The target is an archaeal thioredoxin, with the sequence: MERLTGADFDGTKLSRDGTLAVTFSAKWCPYCRDFMAKFKTAELSVEKAMGDVTDEESALWDDFKLEVVPTLVLFRDGEAVWRRDGARHVGLNGADIDALRAAL

The starting binder is a nanobody, numbered sequentially along its chain: QVQLQESGGGLVQAGGSLRLSCAASGRTDIIELVGWFRQAPGTEREFVAAILWSSGSAYYADSVKGRFTISIDKAKNTVYLQMNSLKPEDTAVYYCAAIDKDGPTMRLNYWGQGTQVTVSS

This is the structural model for those sequences.
């Protein structure tokens, strides 16, 4: 699974074409570790990537207004077109991946 | 509202061990998670290990799995990092940081000042 950083974005625009499902995730976050295990193995018709926000100084925190990680975002031709924020103390789960599939 | 103080750093030969301590004071009832991070000169700060305050569930970076153990003594409000089989690559300033369970955002709200660990070959 590809790792993206702030260098891959201009504000909220992803610097590439195509359709990409991105989970914004931090390595210190237990809810991210749990969700990333599911996301990594999920069968999706689109490519998957990790938006790495382990660094508290990453511009992605402010640019995407991230309050809770993990946060799942669908990009089409560089534009964020769908988003699911994790719930505080809960994160994301398989139902959120099902919701992503429905948005494809 | 939470103060964190690291201790236990020092100079050790490769293959040796150290135990770091992260003593928490102030509003320790609000702590959700304590993490250890490290930074060597000229590198980005990297995640090492974290522990959930309530459950004691622990998580590790791949580079330290099997060598480092994080633990908590709630009676002393102290989190430990036992570092075994140390390598020169483990040389860094080690920081502890904590997440506020009541904060509106899930970010590392409190940081210690750091303790130097130097592993000689």
């Amino acid at each position: 699974m590809e790792r993206l950083t702030g260098a891959d974005f201009d504000g909220t625009k992803l610097s590439r074409d195509g359709t990409l499902a991105v989970t914004f995730s931090a390595k210190w976050c237990p809810y991210c570790r749990d969700f990333m295990a599911k996301f990594k193995t999920a069968e999706l018709s689109v490519e998957k990537a990790m938006g790495d926000v382990t660094d508290e100084e990453s511009a992605l925190w402010d640019d995407f207004k991230l309050e809770v990680v993990p946060t799942l975002v669908l990009f089409r031709d560089g534009e964020a077109v769908w988003r699911r924020d994790g719930a505080r103390h809960v994160g994301l789960n398989g139902a959120d991946i099902d919701a992503l599939r429905a948005a494809l | 509202q939470v103060q964190l103080q690291e201790s236990g750093g020092g100079l050790v030969q490769a293959g040796g061990s150290l135990r770091l301590s992260c003593a928490a004071s102030g509003r320790t009832d609000i702590i959700e998670l304590v993490g250890w991070f490290r930074q060597a000169p000229g590198t980005e700060r990297e995640f090492v290990a974290a522990i959930l305050w309530s459950s004691g569930s622990a998580y590790y970076a791949d580079s330290v799995k099997g060598r480092f153990t994080i633990s908590i003594d709630k009676a002393k409000n102290t989190v430990y990092l036992q570092m075994n089989s140390l390598k020169p690559e483990d040389t860094a300033v080690y920081y502890c940081a904590a997440i506020d369970k009541d904060g509106p955002t899930m970010r590392l709200n409190y940081w210690g000042q750091g303790t130097q660990v130097t592993v000689s070959s």

Every structure and binding outcome below is computed, and none has been measured.

As long as A50Q+K101R+G103K+R107Q is included, the binder is predicted to track the starting design closely. In CDR3, Q107 gives up the arginine's salt bridges to target E56 and D62 and its packing against target W61. K103 gains a backbone hydrogen bond to target R88, R101 keeps the one to target H89, and Q50 in CDR2 only grazes the surface. Gains and losses may cancel, and the starting design remains the reference against which candidates are compared.

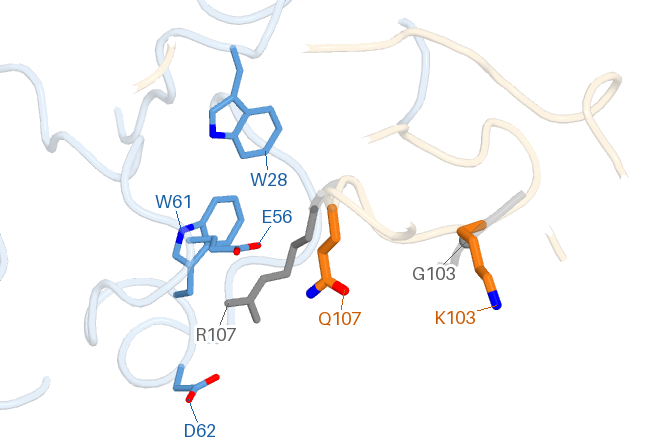
Binder edits R107Q and G103K with target W28, E56, W61 and D62, with old side chains in gray, new ones in orange and target residues in blue. These views use one predicted model apiece and draw its polar contacts as dashes; the description keeps to bonds found in a majority of the models.

The L33R+L52K+T105I+L108E variant is predicted to lose much of its affinity for the target. No reliable bound arrangement emerges, so only the old contacts can guide an explanation. Binder L33 and L52 rest against target P30, T105 against target E67, and L108 against target W28 and E56. Replacing the leucines with charged residues plausibly spoils nonpolar packing, and E108 would also face an acidic neighbor. The edits are discarded.

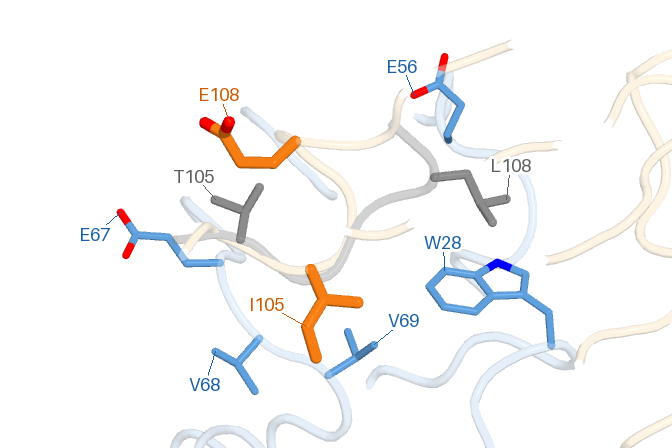
Binder edits T105I and L108E with target W28, E56, E67, V68 and V69.

Here L52S+Y59E+R107N+L108G is examined. Predicted binding is greatly diminished, and the binder again cannot be placed with confidence. The edits shorten the CDR2 side chains that cover target P30 and R33, along with the CDR3 side chains that reach target W28, E56, W61 and D62. The combined loss of contact surface may be too great, though no single edit can be blamed. The reference stands.

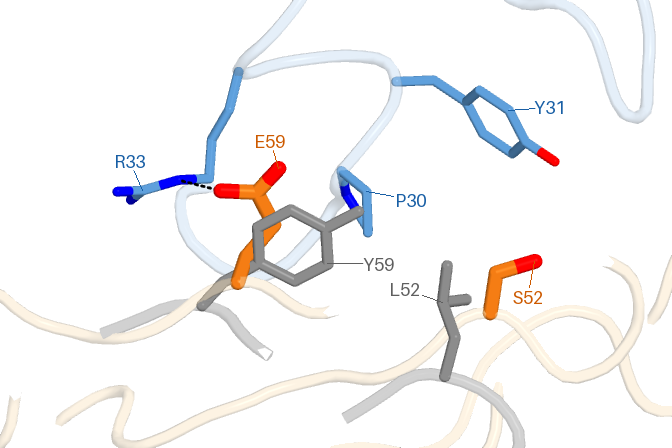
Binder edits Y59E and L52S with target P30, Y31 and R33.

The short version for A50P: worse predicted binding. Proline lies against target W28, which alanine only brushes, and binder Y59 and G103 gain hydrogen bonds, while binder M106 loses target C29. These contacts do not readily explain the decline. Proline's rigid ring and missing amide hydrogen may suit the start of CDR2 poorly, and A50 stays.

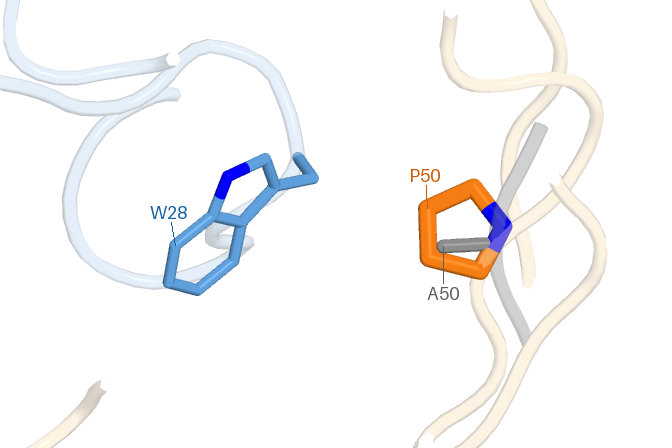
Binder edit A50P with target W28.

As long as Y59Q is included, the binder is expected to outbind the reference. Glutamine preserves tyrosine's packing against target P30 and R33, and adds hydrogen bonds to R33 and the backbone of target W28. Binder A50 also settles against W28, and binder M106 reaches target V69. A flexible amide, able both to donate and to accept hydrogen bonds, appears to suit this partly polar site. The candidate becomes the reference.

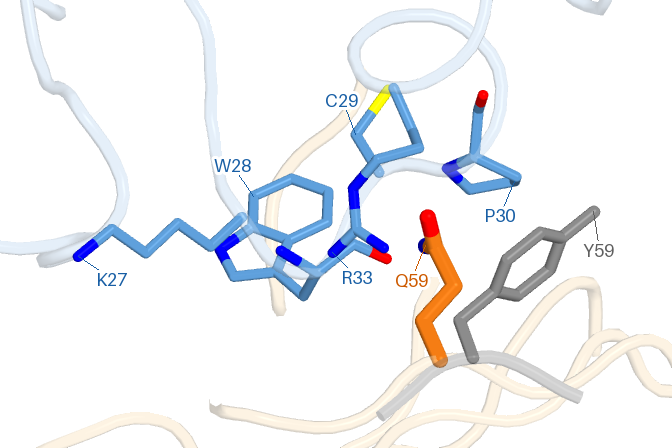
Binder edit Y59Q with target K27, W28, C29, P30 and R33.

The P104R variant is predicted to keep roughly the affinity of the reference. Where the CDR3 proline hardly meets target E67, arginine lies along it and forms a salt bridge, although binder M106 loses target V69. An exposed charge pair often yields little, because both partners must shed water, and that may apply here. The edit is not retained.

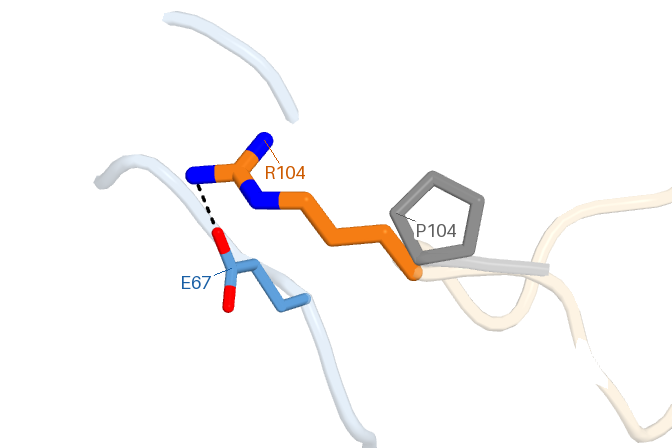
Binder edit P104R with target E67.

Here L33Y+P104N+T105I+R107H is examined. Binding is predicted to be sharply diminished, and no dependable complex is obtained. In the reference, binder L33 contacts target P30, T105 contacts target E67, and R107 lies against target W61 while pairing with D62. Tyrosine may crowd P30, and the shorter, mostly neutral histidine is unlikely to sustain that salt bridge. The causes cannot be separated, and the set is dropped.

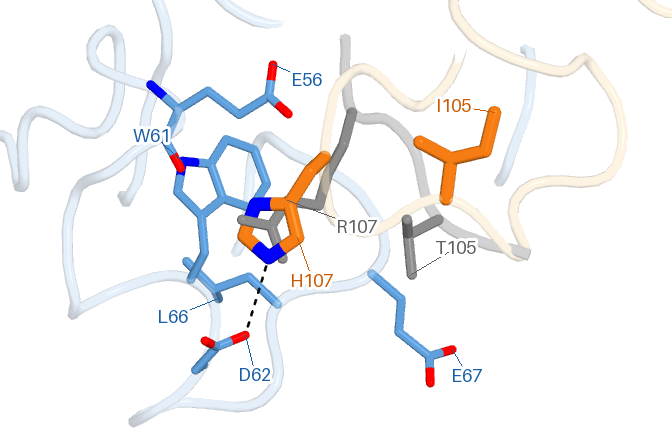
Binder edits R107H and T105I with target E56, W61, D62, L66 and E67.

The short version for L33F+Q59M+I99T+T105I: binding is expected to be much worse. Methionine still covers target P30 and R33 but loses glutamine's hydrogen bonds. Binder F33 spreads across target W28, P30 and Y31, while binder L52 leaves P30, which suggests crowding. T99 and I105 keep their predecessors' partners, target W28 and E67. The wider aromatic contact does not rescue the combination, and the reference is unchanged.

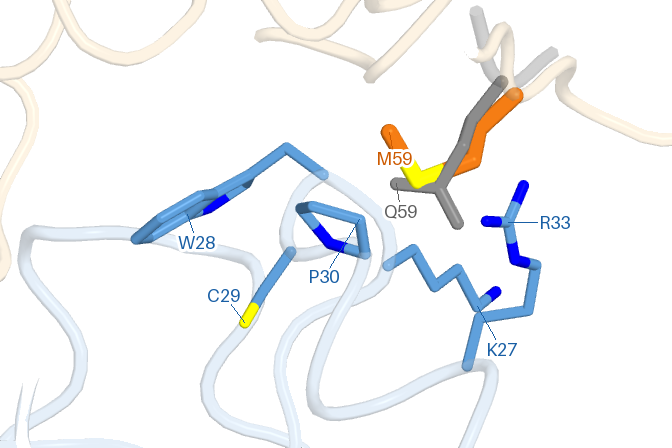
Binder edit Q59M with target K27, W28, C29, P30 and R33.

As long as E32S+L33V+A50F+L108N is included, the binder is expected to fall far short of the reference. Its position on the target is uncertain. Serine cannot reproduce the salt bridge from CDR1 E32 to target R88, and valine shortens the reach toward target P30. Around target W28, binder position 50 becomes much bulkier and position 108 becomes polar. Any of these could contribute, and none is kept.

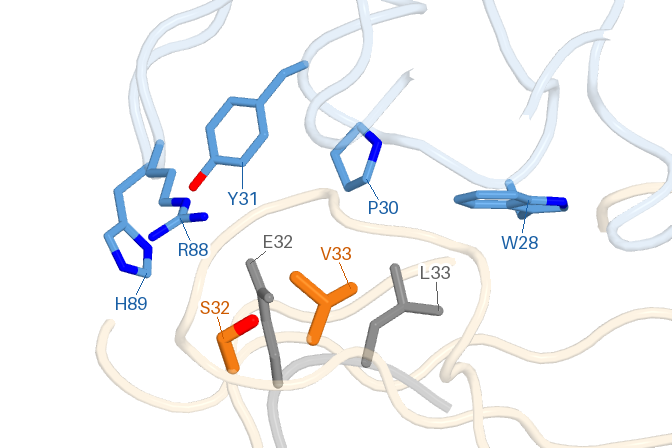
Binder edits E32S and L33V with target W28, P30, Y31, R88 and H89.

The G103R+P104R variant is predicted to gain affinity for the target. Binder R104 again pairs with target E67, and R103 forms a backbone hydrogen bond to target R88, which glycine only skims. Since P104R alone makes little difference, the gain seems to require G103R, by itself or together with its neighbor. Replacing a flexible glycine may help steady the loop. Both edits enter the reference.

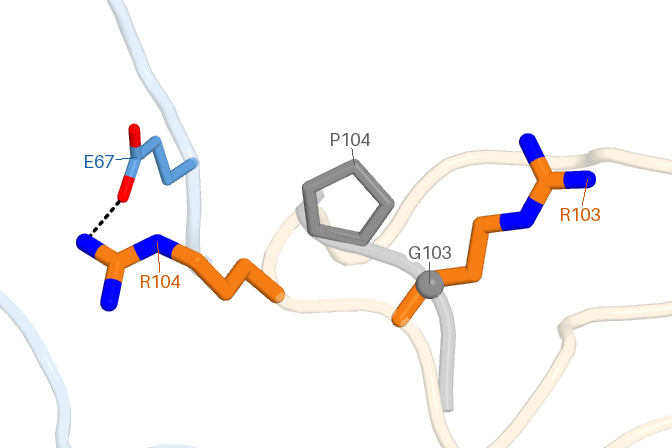
Binder edits P104R and G103R with target E67.

Here L52I+Q59Y is examined. Predicted binding is essentially unaffected. Isoleucine keeps leucine's contact with target P30. Tyrosine loses the hydrogen bond to target R33 but lies against target W28 and bonds to its backbone, while binder E32 loses its bond to target H89. Glutamine's earlier advantage is not evident here, perhaps because the surrounding residues have changed. The reference keeps L52 and Q59.

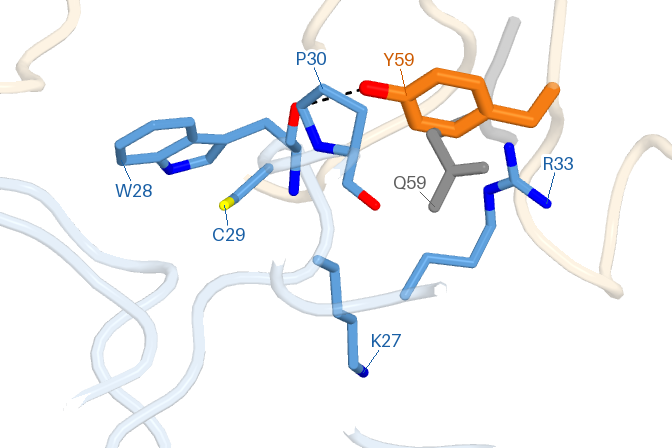
Binder edit Q59Y with target K27, W28, C29, P30 and R33.

The short version for E32Q: predicted binding is far weaker. Glutamine is nearly the same size as glutamate but has no charge. It still bonds to target H89, yet loses the salt bridge to target R88 and the hydrogen bond to target Y31. The backbone bonds from binder D100 and K101 to R88 and H89 also disappear, as does binder L33's contact with target P30. The carboxylate therefore seems to organize this whole side of the interface, and it is retained.

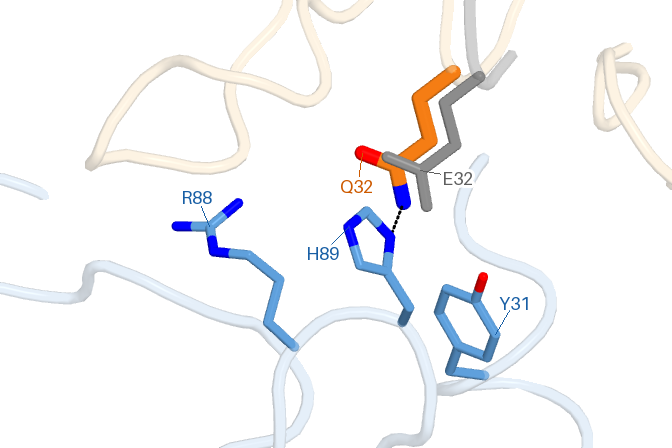
Binder edit E32Q with target Y31, R88 and H89.

As long as L52F+R104G is included, the binder is predicted to underperform the reference by a wide margin. Glycine exchanges the salt bridge to target E67 for a backbone hydrogen bond to target R88. Phenylalanine extends from target P30 onto Y31, while binder L33 and E32 lose their respective contacts with those residues. The ring may displace CDR1, or glycine may loosen CDR3. Neither edit is carried forward.

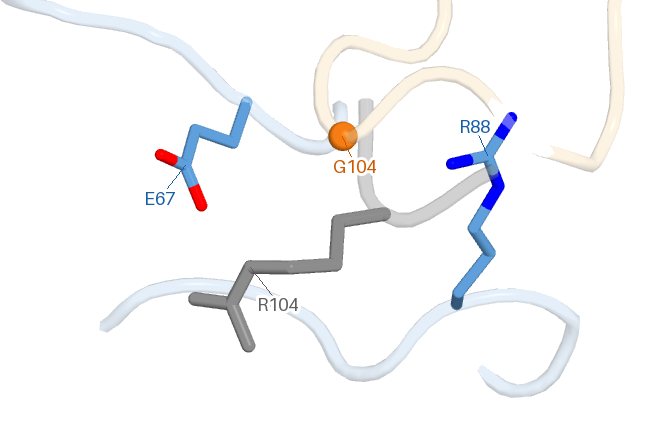
Binder edit R104G with target E67 and R88.

The L52I+Q59W+I99L+L108V variant is expected to gain affinity for the target. Tryptophan gives up the hydrogen bond to target R33, but covers target W28, P30 and R33 and bonds to the backbone of target K27. Binder I52 and L99 touch the target more lightly than their predecessors, and V108 stays against W28. Elsewhere, binder E44 pairs with target R3, and binder R104 and M106 reach target V68 and V69, respectively. The broad indole is a plausible contributor, although this comparison does not isolate it. The whole set joins the reference.

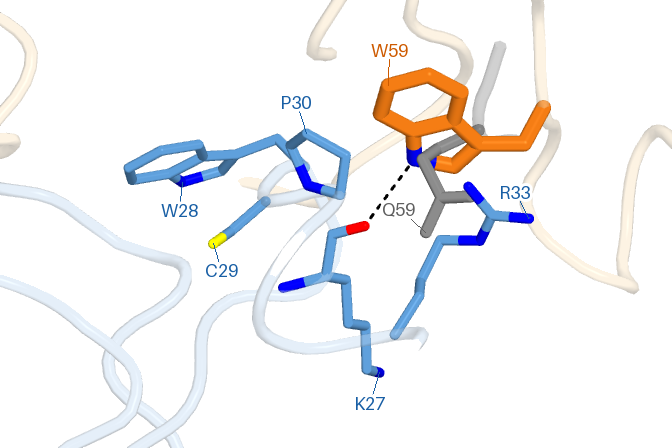
Binder edit Q59W with target K27, W28, C29, P30 and R33.

Here L99I+D100F is examined. Modelled binding is strongly diminished. Isoleucine restores packing against target W28, and F100 keeps the backbone hydrogen bond to target R88, but binder R104 no longer lies against target E67 and V68. These shifts hardly account for so large a decline. Since I99 is present in earlier references, removing an acid near R88 is the more suspect change, though it is not tested alone. Both edits are rejected.

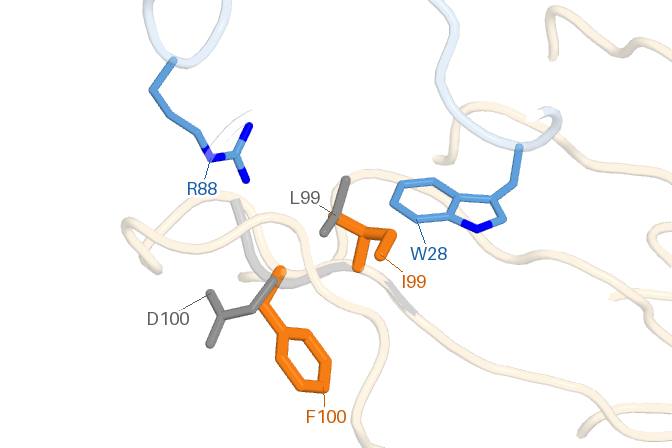
Binder edits L99I and D100F with target W28 and R88.

The short version for W59Y: worse computed binding. Tyrosine still covers target P30 and R33, but loses the packing against target W28 and the hydrogen bond to the K27 backbone. Binder K65 also comes near the like-charged target R33. This single edit suggests that the indole's larger face and hydrogen-bond donor matter in the present setting, and W59 stays.

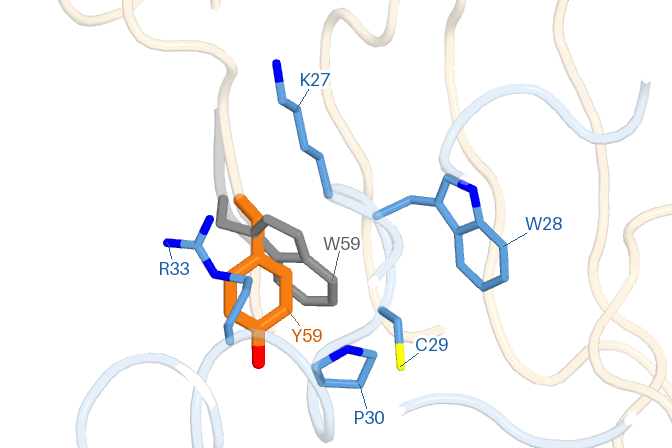
Binder edit W59Y with target K27, W28, C29, P30 and R33.

As long as M106V is included, the binder is predicted to underperform the reference severely. The CDR3 methionine nestles among target W28, C29, Y31, V68, V69 and R88. Valine keeps the main-chain hydrogen bond with target E67 and picks up target W61, but no longer reaches C29, Y31 or V69. Binder E32 also loses its bond to Y31. A short, branched side chain apparently cannot fill this site, so the edit is dropped.

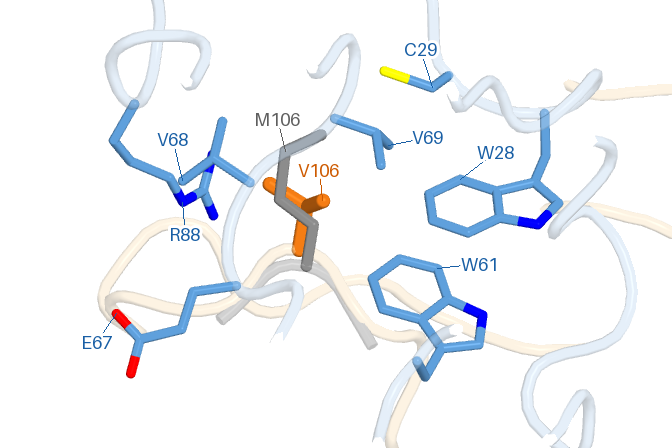
Binder edit M106V with target W28, C29, W61, E67, V68, V69 and R88.

The M106Y variant is predicted to lose a great deal of affinity. Tyrosine contacts target C29, P30, Y31 and V69 and makes a backbone hydrogen bond to W28, but gives up the packing against W28, V68 and R88 and the main-chain bond with E67. Binder E32 also loses its links to target Y31 and R88. Taken with the valine result, this suggests that the site needs methionine's flexibility as well as its length. The reference stands.

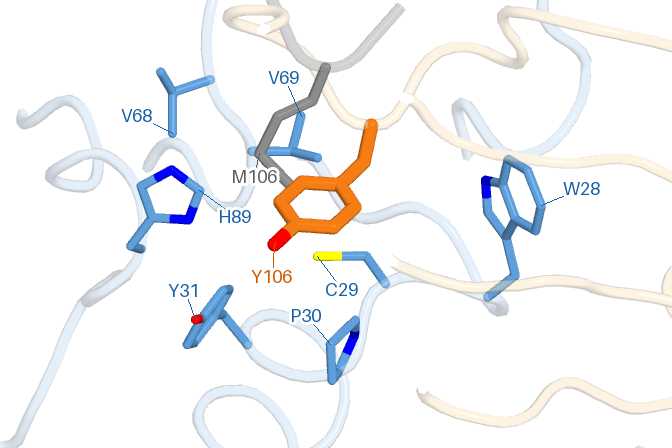
Binder edit M106Y with target W28, C29, P30, Y31, V68, V69 and H89.

The best design overall carries L52I+Y59W+I99L+G103R+P104R+L108V. It has a confidently modelled interface and is predicted to bind far better than the starting nanobody.

Its sequence is: QVQLQESGGGLVQAGGSLRLSCAASGRTDIIELVGWFRQAPGTEREFVAAIIWSSGSAWYADSVKGRFTISIDKAKNTVYLQMNSLKPEDTAVYYCAALDKDRRTMRVNYWGQGTQVTVSS

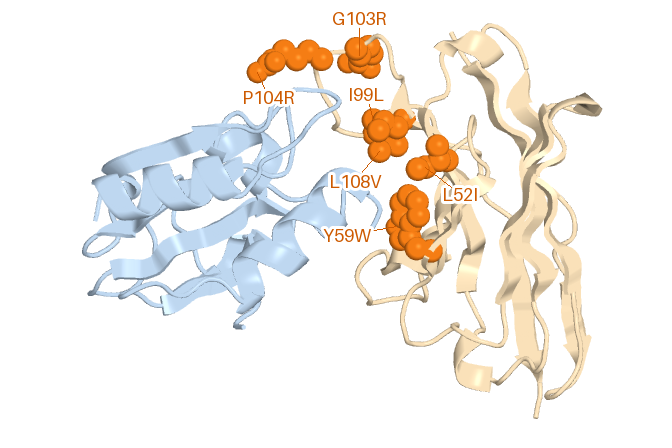
The final complex, with the target in pale blue, the binder in pale orange and side chains that differ from the start as orange spheres.

For this thioredoxin, the predictions favor nonpolar coverage of target W28 and P30, bordered by complementary charges. The clearest requirements are a long, flexible methionine at binder position 106, between the target's W28–Y31 stretch and its V68–V69 loop, and a glutamate at position 32, facing target R88 and Y31. At position 59, tryptophan is preferred to tyrosine in the final setting, where it spans target W28, P30 and R33 and bonds to the K27 backbone.

The favored designs also keep aliphatic residues at binder positions 33, 52, 99 and 108, and framework F37 and F47 against target W28. Arginines at 103 and 104 are favored as a pair, with backbone bonds to target R88 and a salt bridge from R104 to target E67. Binder R107 complements target E56 and D62, although one candidate loses it at no net predicted cost.

The predictions argue most directly against neutralizing binder E32, putting valine or a rigid aromatic ring at 106, and placing proline at 50. Evidence from combined edits also cautions against charged or aromatic residues at 33 and 52, polar residues or glycine at 108, and replacing D100 with a bulky hydrophobe. Added contacts appear useful only when they leave the existing arrangement around target W28, P30 and R88 intact.